# Fitting a helical minibinder to an RCK domain

Burying a greasy patch on a β-sheet poses a chemical problem: nearby polar groups may lose their water too, and that cost has to be repaid. The site here, on the RCK C-terminal domain of sodium/sulfate cotransporter 1 from Chlamydomonas reinhardtii, mixes leucines and tyrosines with charged residues. All structures and binding outcomes below are computed, not measured.

Target: LPGNSSRYAKDLLLAVRVLPSSSVVKKKLKDSGLLQQNGFDVTAIYRNGQLIKISDPSIVLDGGDILYVSGELDVVEFVGEEYGL

Starting minibinder: SLRKLYESPIYQKFAKLVKENEGKSDEELAEIVKKFLEKHFGKNPGLVDLLYERFLKSEGNYENFGLELAFAQEMLEEQQ

Modelled complex:
């Protein structure tokens, strides 16, 4: 497709780590700004050996959380850099 | 980092698994893949379930799914 940079064309389940310095630390997921990012669909959080599926966006994010995200690799990497993930 | 995922041992094992089972029914392959996921991610049962759902959603795009496996394993290995 001519206008589409397709080398990472598929939605993937990716993981990003919330850095302790991240702006999202100690914010509820719904207040973090992450849910407003197109192409960055937070599916689950891995914390303390447990996978927590997102059913309530009031969950508070901690440094060290691993966020499992569905999206395109370039998009997820860009959003991750912006939010300290 | 994508190139590193293609070189990941789990990606390579999954690609071989799919190739070795070429021609099996969708149902047979799904069972084989579920056992593969349990073998490699069984210490994290929630992750096995999530990845299995991703496999079914991939609708035969095994390259993408293999990358998801490689990424999931890499992040578990780097977990603090």
């Amino acid at each position: 497709l001519p206008g589409n940079s397709s080398r990472y064309a598929k939605d993937l389940l990716l993981a990003v780590r919330v850095l302790p310095s991240s702006s999202v630390v100690k914010k509820k997921l719904k207040d973090s700004g992450l849910l407003q990012q197109n192409g960055f669909d937070v599916t689950a959080i891995y914390r303390n050996g447990q996978l927590i599926k997102i059913s309530d966006p009031s969950i508070v994010l901690d440094g060290g959380d691993i966020l499992y995200v569905s999206g395109e690799l370039d998009v997820v990497e860009f959003v991750g850099e912006e939010y300290g993930l | 980092s994508l190139r590193k995922l293609y070189e990941s041992p789990i990606y390579q094992k999954f690609a071989k698994l799919v190739k070795e089972n070429e021609g099996k029914s969708d149902e047979e392959l799904a069972e084989i893949v579920k056992k593969f996921l349990e073998k490699h991610f069984g210490k994290n049962p929630g992750l096995v379930d999530l990845l299995y759902e991703r496999f079914l959603k991939s609708e035969g795009n095994y390259e993408n799914f293999g990358l998801e496996l490689a990424f999931a394993q890499e992040m578990l290995e780097e977990q603090q």

Each mutant is made from, and compared with, the best design so far, called the template.

## Helices 4 and 5 against the sheet

The first mutant pairs L50F with M75V. Binder Leu50, in helix 4, touches target Leu13 and Leu51, while Met75, in helix 5, touches target Ala15 and Val16. If both edits are made, the binder is predicted to bind about equally well, so the template stays. In a shifted pose, Phe50 adds target Ala44 and Tyr68, and Val75 reaches target Ile66 and Arg17. Binder Arg54 loses a hydrogen bond, perhaps offsetting those gains.

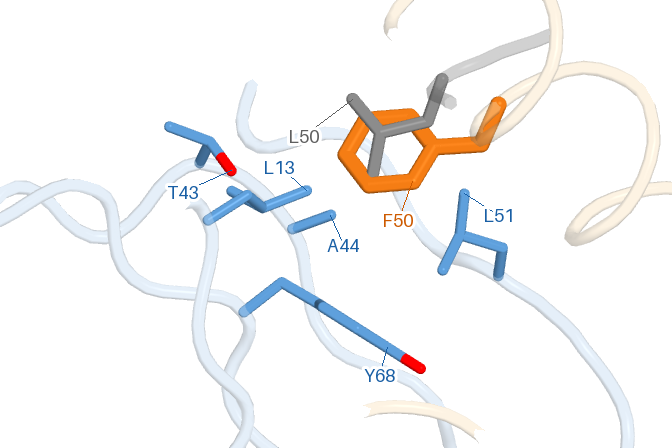
L50F, old side chain gray and new orange, with target Leu13, Leu51 and Tyr68 in blue. The close-ups each come from a single predicted structure, whose polar contacts are dashed; some don't hold up in repeat predictions, and the text doesn't count them.

E68D shortens a helix 5 glutamate that lies against target Leu12 and Leu13 and hydrogen-bonds to the latter's backbone. As a result, predicted affinity roughly holds, and the edit is not kept. The mutant cannot be placed reliably, so contacts offer no explanation.

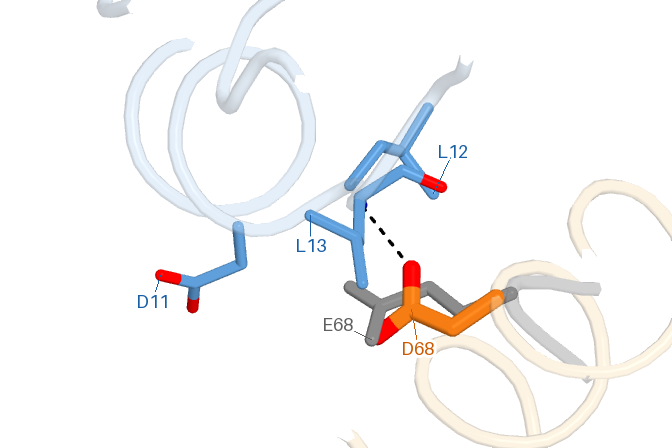
E68D beside target Asp11, Leu12 and Leu13.

N64S trims a helix 5 residue resting on target Leu12. In silico, it should raise affinity, and this mutant becomes the template. Ser64 meets target Tyr8 and hydrogen-bonds to the backbone of target Ala9. Binder Leu67 also reaches that tyrosine, suggesting that a smaller side chain lets the target's loop come closer.

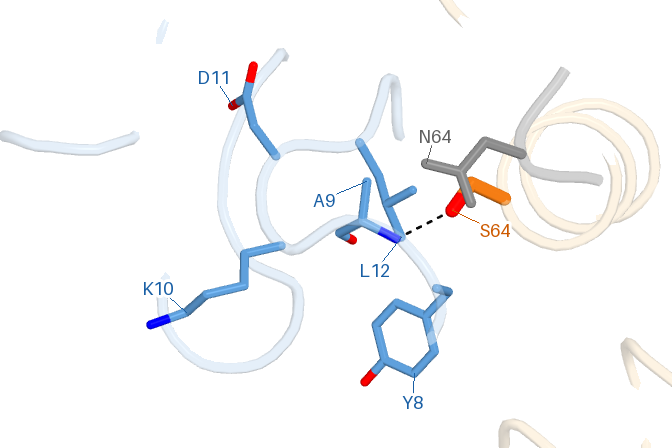
N64S beside target Tyr8, Ala9 and Leu12.

F71N replaces a helix 5 ring that contacts target Leu14 and Leu73. The thing to know is that it leaves the predicted interaction about the same, and Phe71 stays. Asn71 only grazes the target strand and binder Ser64 loses its loop contacts, which does not explain why binding should hold.

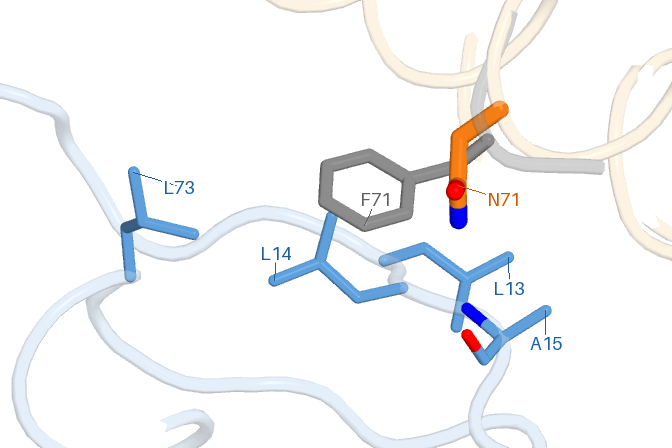
F71N among target Leu13, Leu14, Ala15 and Leu73.

E68Q neutralizes the glutamate bonded to the backbone of target Leu13. For this variant, predicted binding deteriorates sharply. No dependable complex emerges. Since aspartate was tolerated, the charge may matter more than length, a carboxylate being a strong acceptor for a backbone NH.

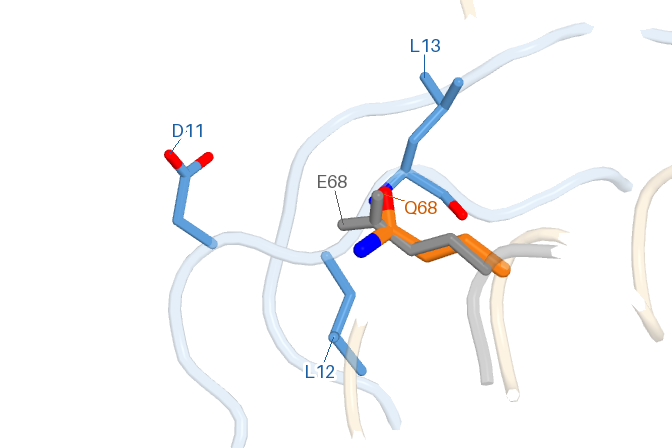
E68Q beside target Asp11, Leu12 and Leu13.

F71L swaps the ring touching target Leu14 and Leu73 for a smaller hydrophobe. If it is made, the binder is expected to bind worse. Leu71 contacts target Leu14 and Ala15, and binder Ser64 again leaves the loop. Asparagine suffered similar losses without penalty, so they cannot be the whole reason.

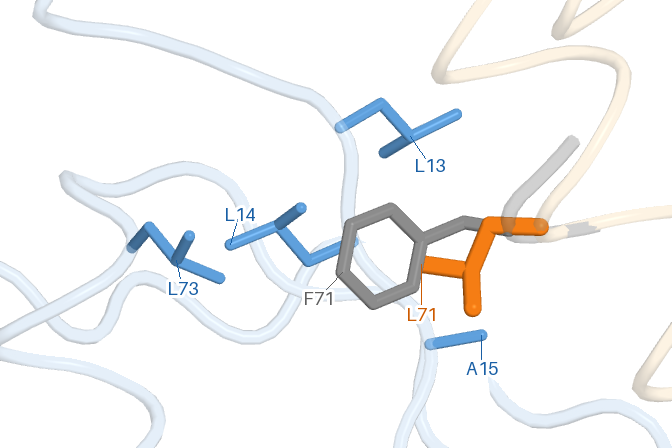
F71L among target Leu14, Ala15 and Leu73.

R54H changes a helix 4 arginine that leans on target Leu13 and hydrogen-bonds to the backbone of target Asp11. As a result, computed affinity decreases. His54 preserves those contacts, so the cost may lie elsewhere, such as binder Ser64's lost bond to target Ala9.

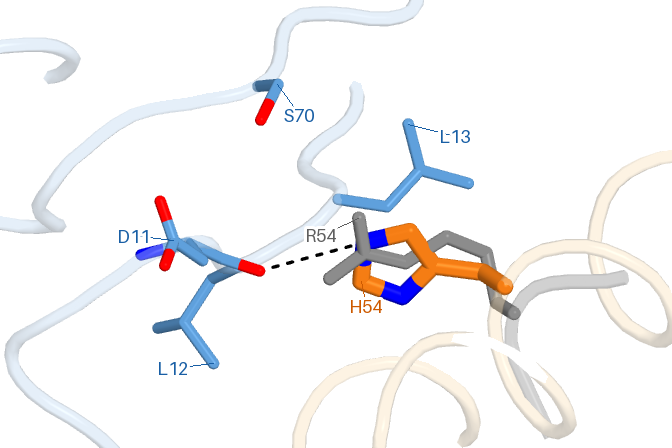
R54H beside target Asp11, Leu12 and Leu13.

L50F and F71N now come together. In the template, Leu50 touches target Leu13, Leu51 and Tyr68, and Phe71 touches target Leu14 and Leu73. In silico, the pair should raise affinity, and both edits join the template. The binder shifts, giving up Ser64's hydrogen bond, while Phe50 adds target Ala44 and Asn71 bonds to the backbone of target Ala15. F71N alone was neutral, so the larger ring may favor a pose in which the amide can reach the strand.

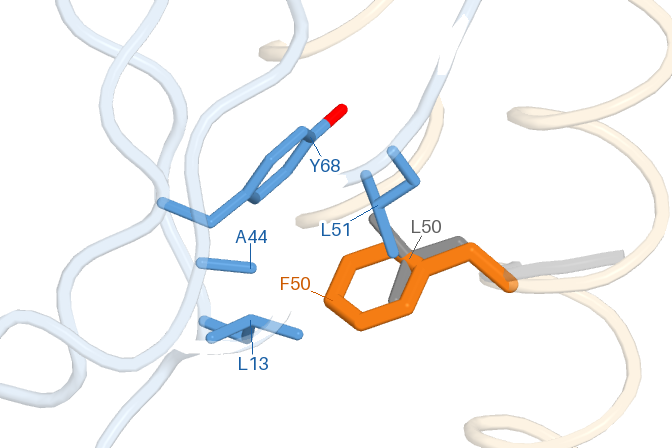
L50F with target Leu13, Ala44, Leu51 and Tyr68, the old binder overlaid on the new pose.

## The binder's ends and the interface rim

E78A removes a charge from the binder's tail, where Glu78 has no lasting target contact. The thing to know is that it leaves modelled binding essentially alone. Ala78 gains a backbone hydrogen bond to target Arg17 as binder Met75 loses its own, plausibly an even trade.

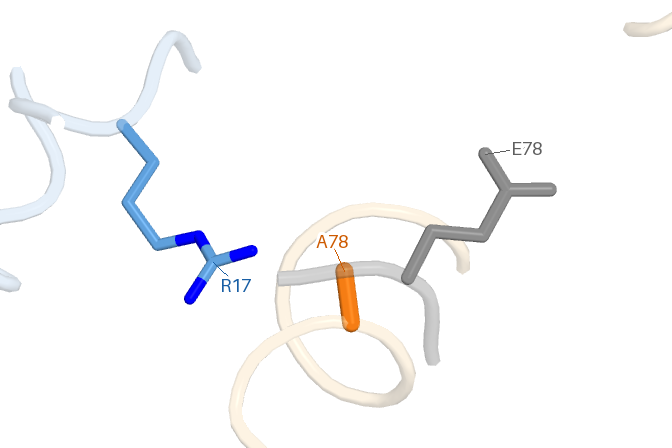
E78A near target Arg17.

Q79K puts a positive charge where the tail brushes target Arg17. For this variant, predicted binding persists about unchanged. The pose moves and Lys79 finds no regular partner, probably remaining in solvent.

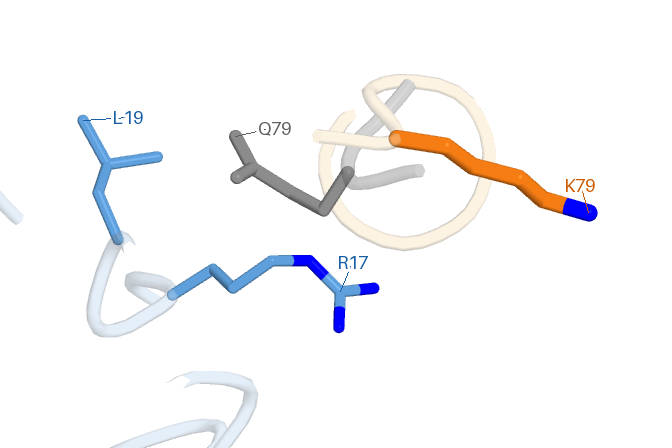
Q79K near target Arg17 and Leu19.

A72R enlarges a helix 5 residue that just skims target Tyr68. If it is made, the binder is predicted to bind about equally well. Arg72 also only skims the ring. In the shifted pose, gains around target Glu77 may balance losses at target Tyr46 and Tyr68.

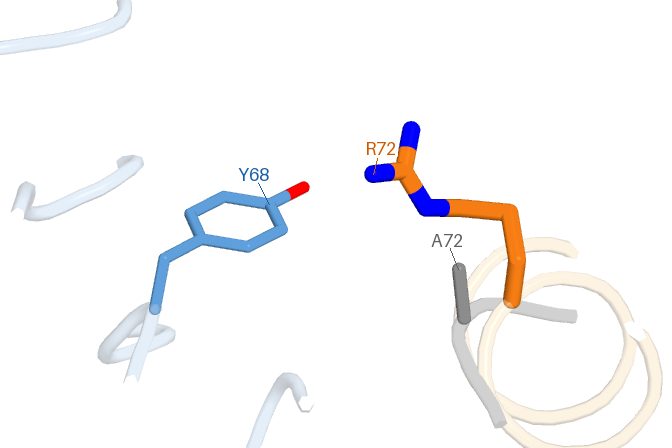
A72R near target Tyr68.

L2M alters a helix 1 contact with target Leu73. As a result, modelled affinity holds. The pose shifts and Met2 adds target Tyr8, apparently to little effect. None of these rim edits enters the template.

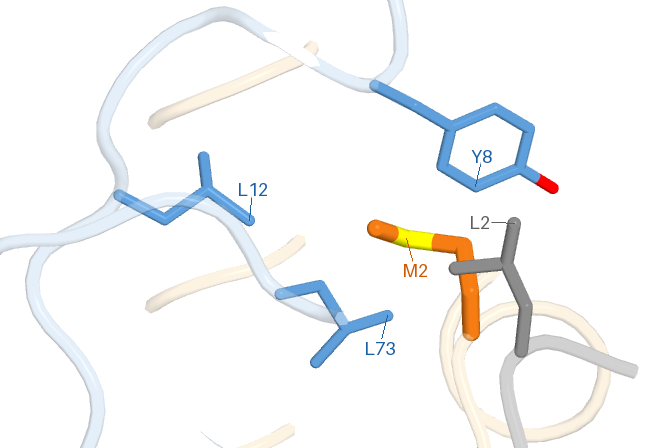
L2M beside target Tyr8, Leu12 and Leu73.

## The sheet face and the strand alongside helix 5

F50K comes with E68Q. Binder Phe50 sits among target Leu13, Ala44, Leu51 and Tyr68, and Glu68 bonds to the backbone of target Leu13. In silico, the pair should lower affinity greatly, and no reliable placement results. Lysine probably suits this greasy patch poorly, but E68Q was already damaging alone, so the blame cannot be divided.

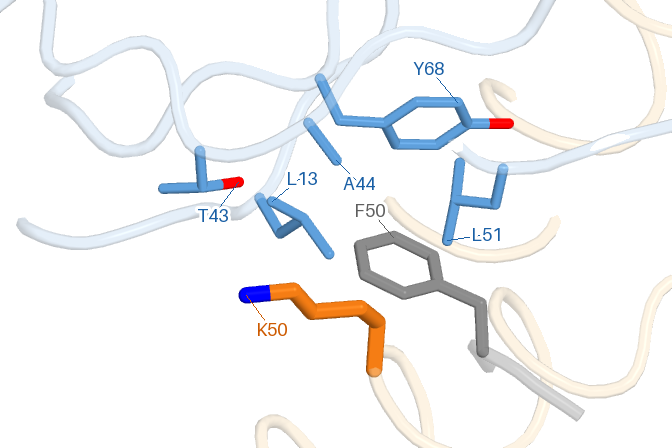
F50K among target Leu13, Ala44, Leu51 and Tyr68.

N71I replaces the asparagine that touches target Leu14 and bonds to the backbone of target Ala15. The thing to know is that it greatly weakens the predicted interaction. The new contacts are uncertain, but isoleucine's side chain cannot hydrogen-bond, a likely cost.

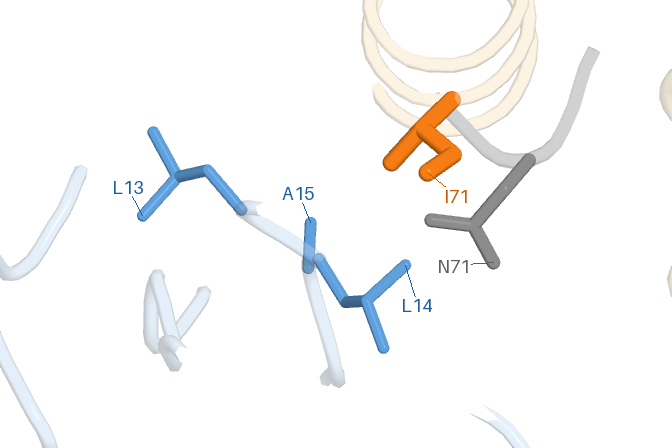
N71I beside target Leu13, Leu14 and Ala15.

F50E puts an acid where the ring meets target Leu13, Ala44, Leu51 and Tyr68. For this variant, computed binding deteriorates severely. The complex is poorly defined, though losing the ring and stripping water from a carboxylate would plausibly both be expensive.

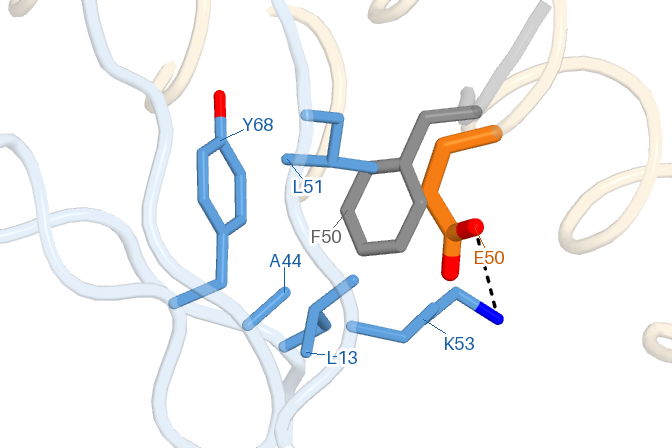
F50E among target Leu13, Leu51, Lys53 and Tyr68.

N71T substitutes a hydroxyl for the amide bonded to target Ala15. If it is made, the binder is expected to bind far worse. There is no trustworthy pose to inspect, but polarity alone seems insufficient: short, branched threonine may lack the reach.

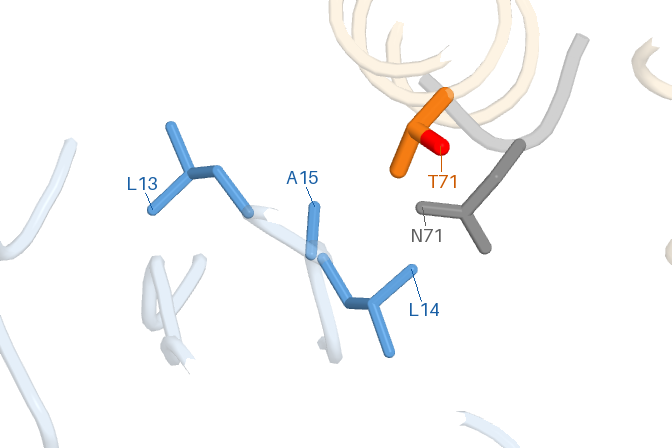
N71T beside target Leu13, Leu14 and Ala15.

N71F restores the original ring where asparagine meets target Leu14 and Ala15. As a result, predicted affinity decreases steeply, with the binder's position unresolved. Phe71 was acceptable alongside Leu50, so binder positions 50 and 71 appear coupled.

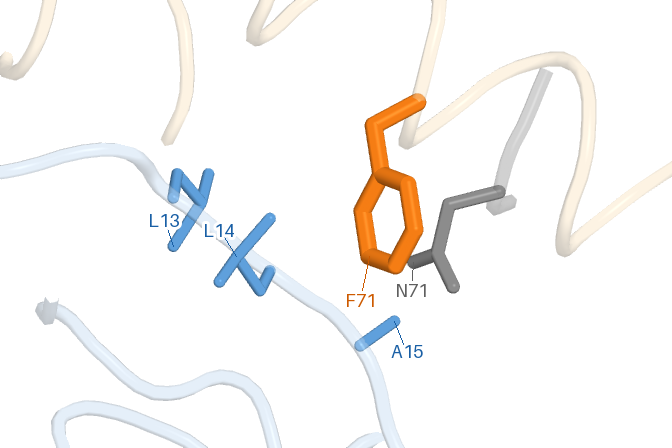
N71F beside target Leu13, Leu14 and Ala15.

M75V returns alone. Binder Met75 now touches target Ala15, Arg17 and Ile66, with a backbone hydrogen bond to that arginine. In silico, the edit should raise affinity greatly, and it joins the template. Val75 keeps the bond and the contacts with target Ala15 and Ile66, while the pose shifts and binder Gln80 reaches target Arg17. Compact valine may seat the helix more snugly. With L50F at the outset it brought no gain, so the benefit may require Ser64, Asn71 or both.

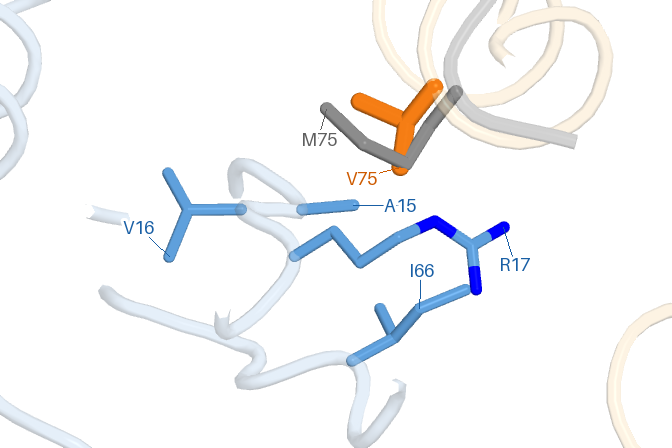
M75V among target Ala15, Val16, Arg17 and Ile66.

F50K with E68F replaces both the ring against target Leu13, Leu51 and Tyr68 and the carboxylate bonded to target Leu13. The thing to know is that the pair drastically weakens the modelled interaction, and it is dropped. No credible arrangement emerges, and either lost packing or lost hydrogen bonding could be responsible.

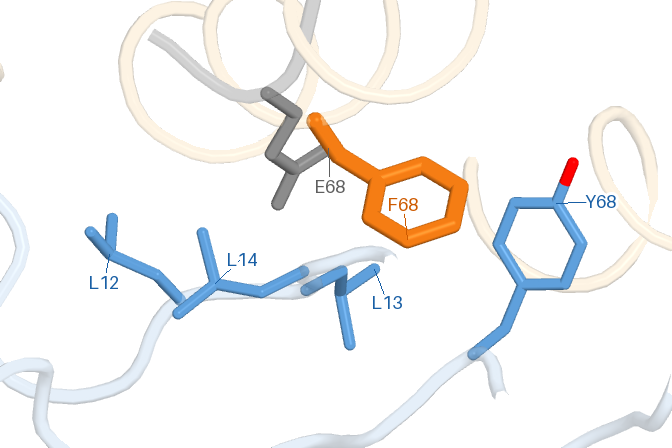
E68F beside target Leu12, Leu13, Leu14 and Tyr68.

## The whole interface

The best design carries L50F, N64S, F71N and M75V. It is predicted to bind far better than the start, with a confidently modelled interface.

Final sequence: SLRKLYESPIYQKFAKLVKENEGKSDEELAEIVKKFLEKHFGKNPGLVDFLYERFLKSEGNYESFGLELANAQEVLEEQQ

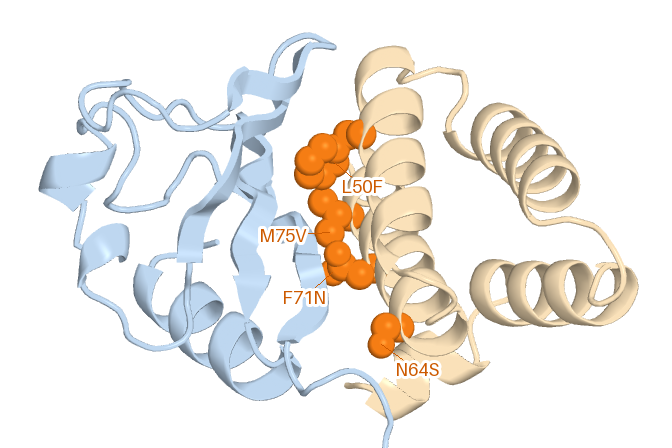
The final complex, target pale blue and binder pale orange, with changed side chains as orange spheres.

The predictions favor a binder that covers the hydrophobic sheet while hydrogen-bonding to the adjoining backbone. Binder Phe50 covers target Leu13, Leu51 and Tyr68, and is favored together with Asn71, whose amide meets the backbone of target Ala15. Position 68 prefers a carboxylate, with glutamate reaching the backbone of target Leu13. Small side chains suit the flanks: serine at 64 beside target Tyr8, and valine at 75 against target Ala15 and Ile66.

They disfavor charge at binder position 50, a neutral residue at 68, histidine for Arg54 and, once Phe50 is present, a hydrophobe or threonine at 71. The rim edits tried at 2, 72, 78 and 79 make little predicted difference.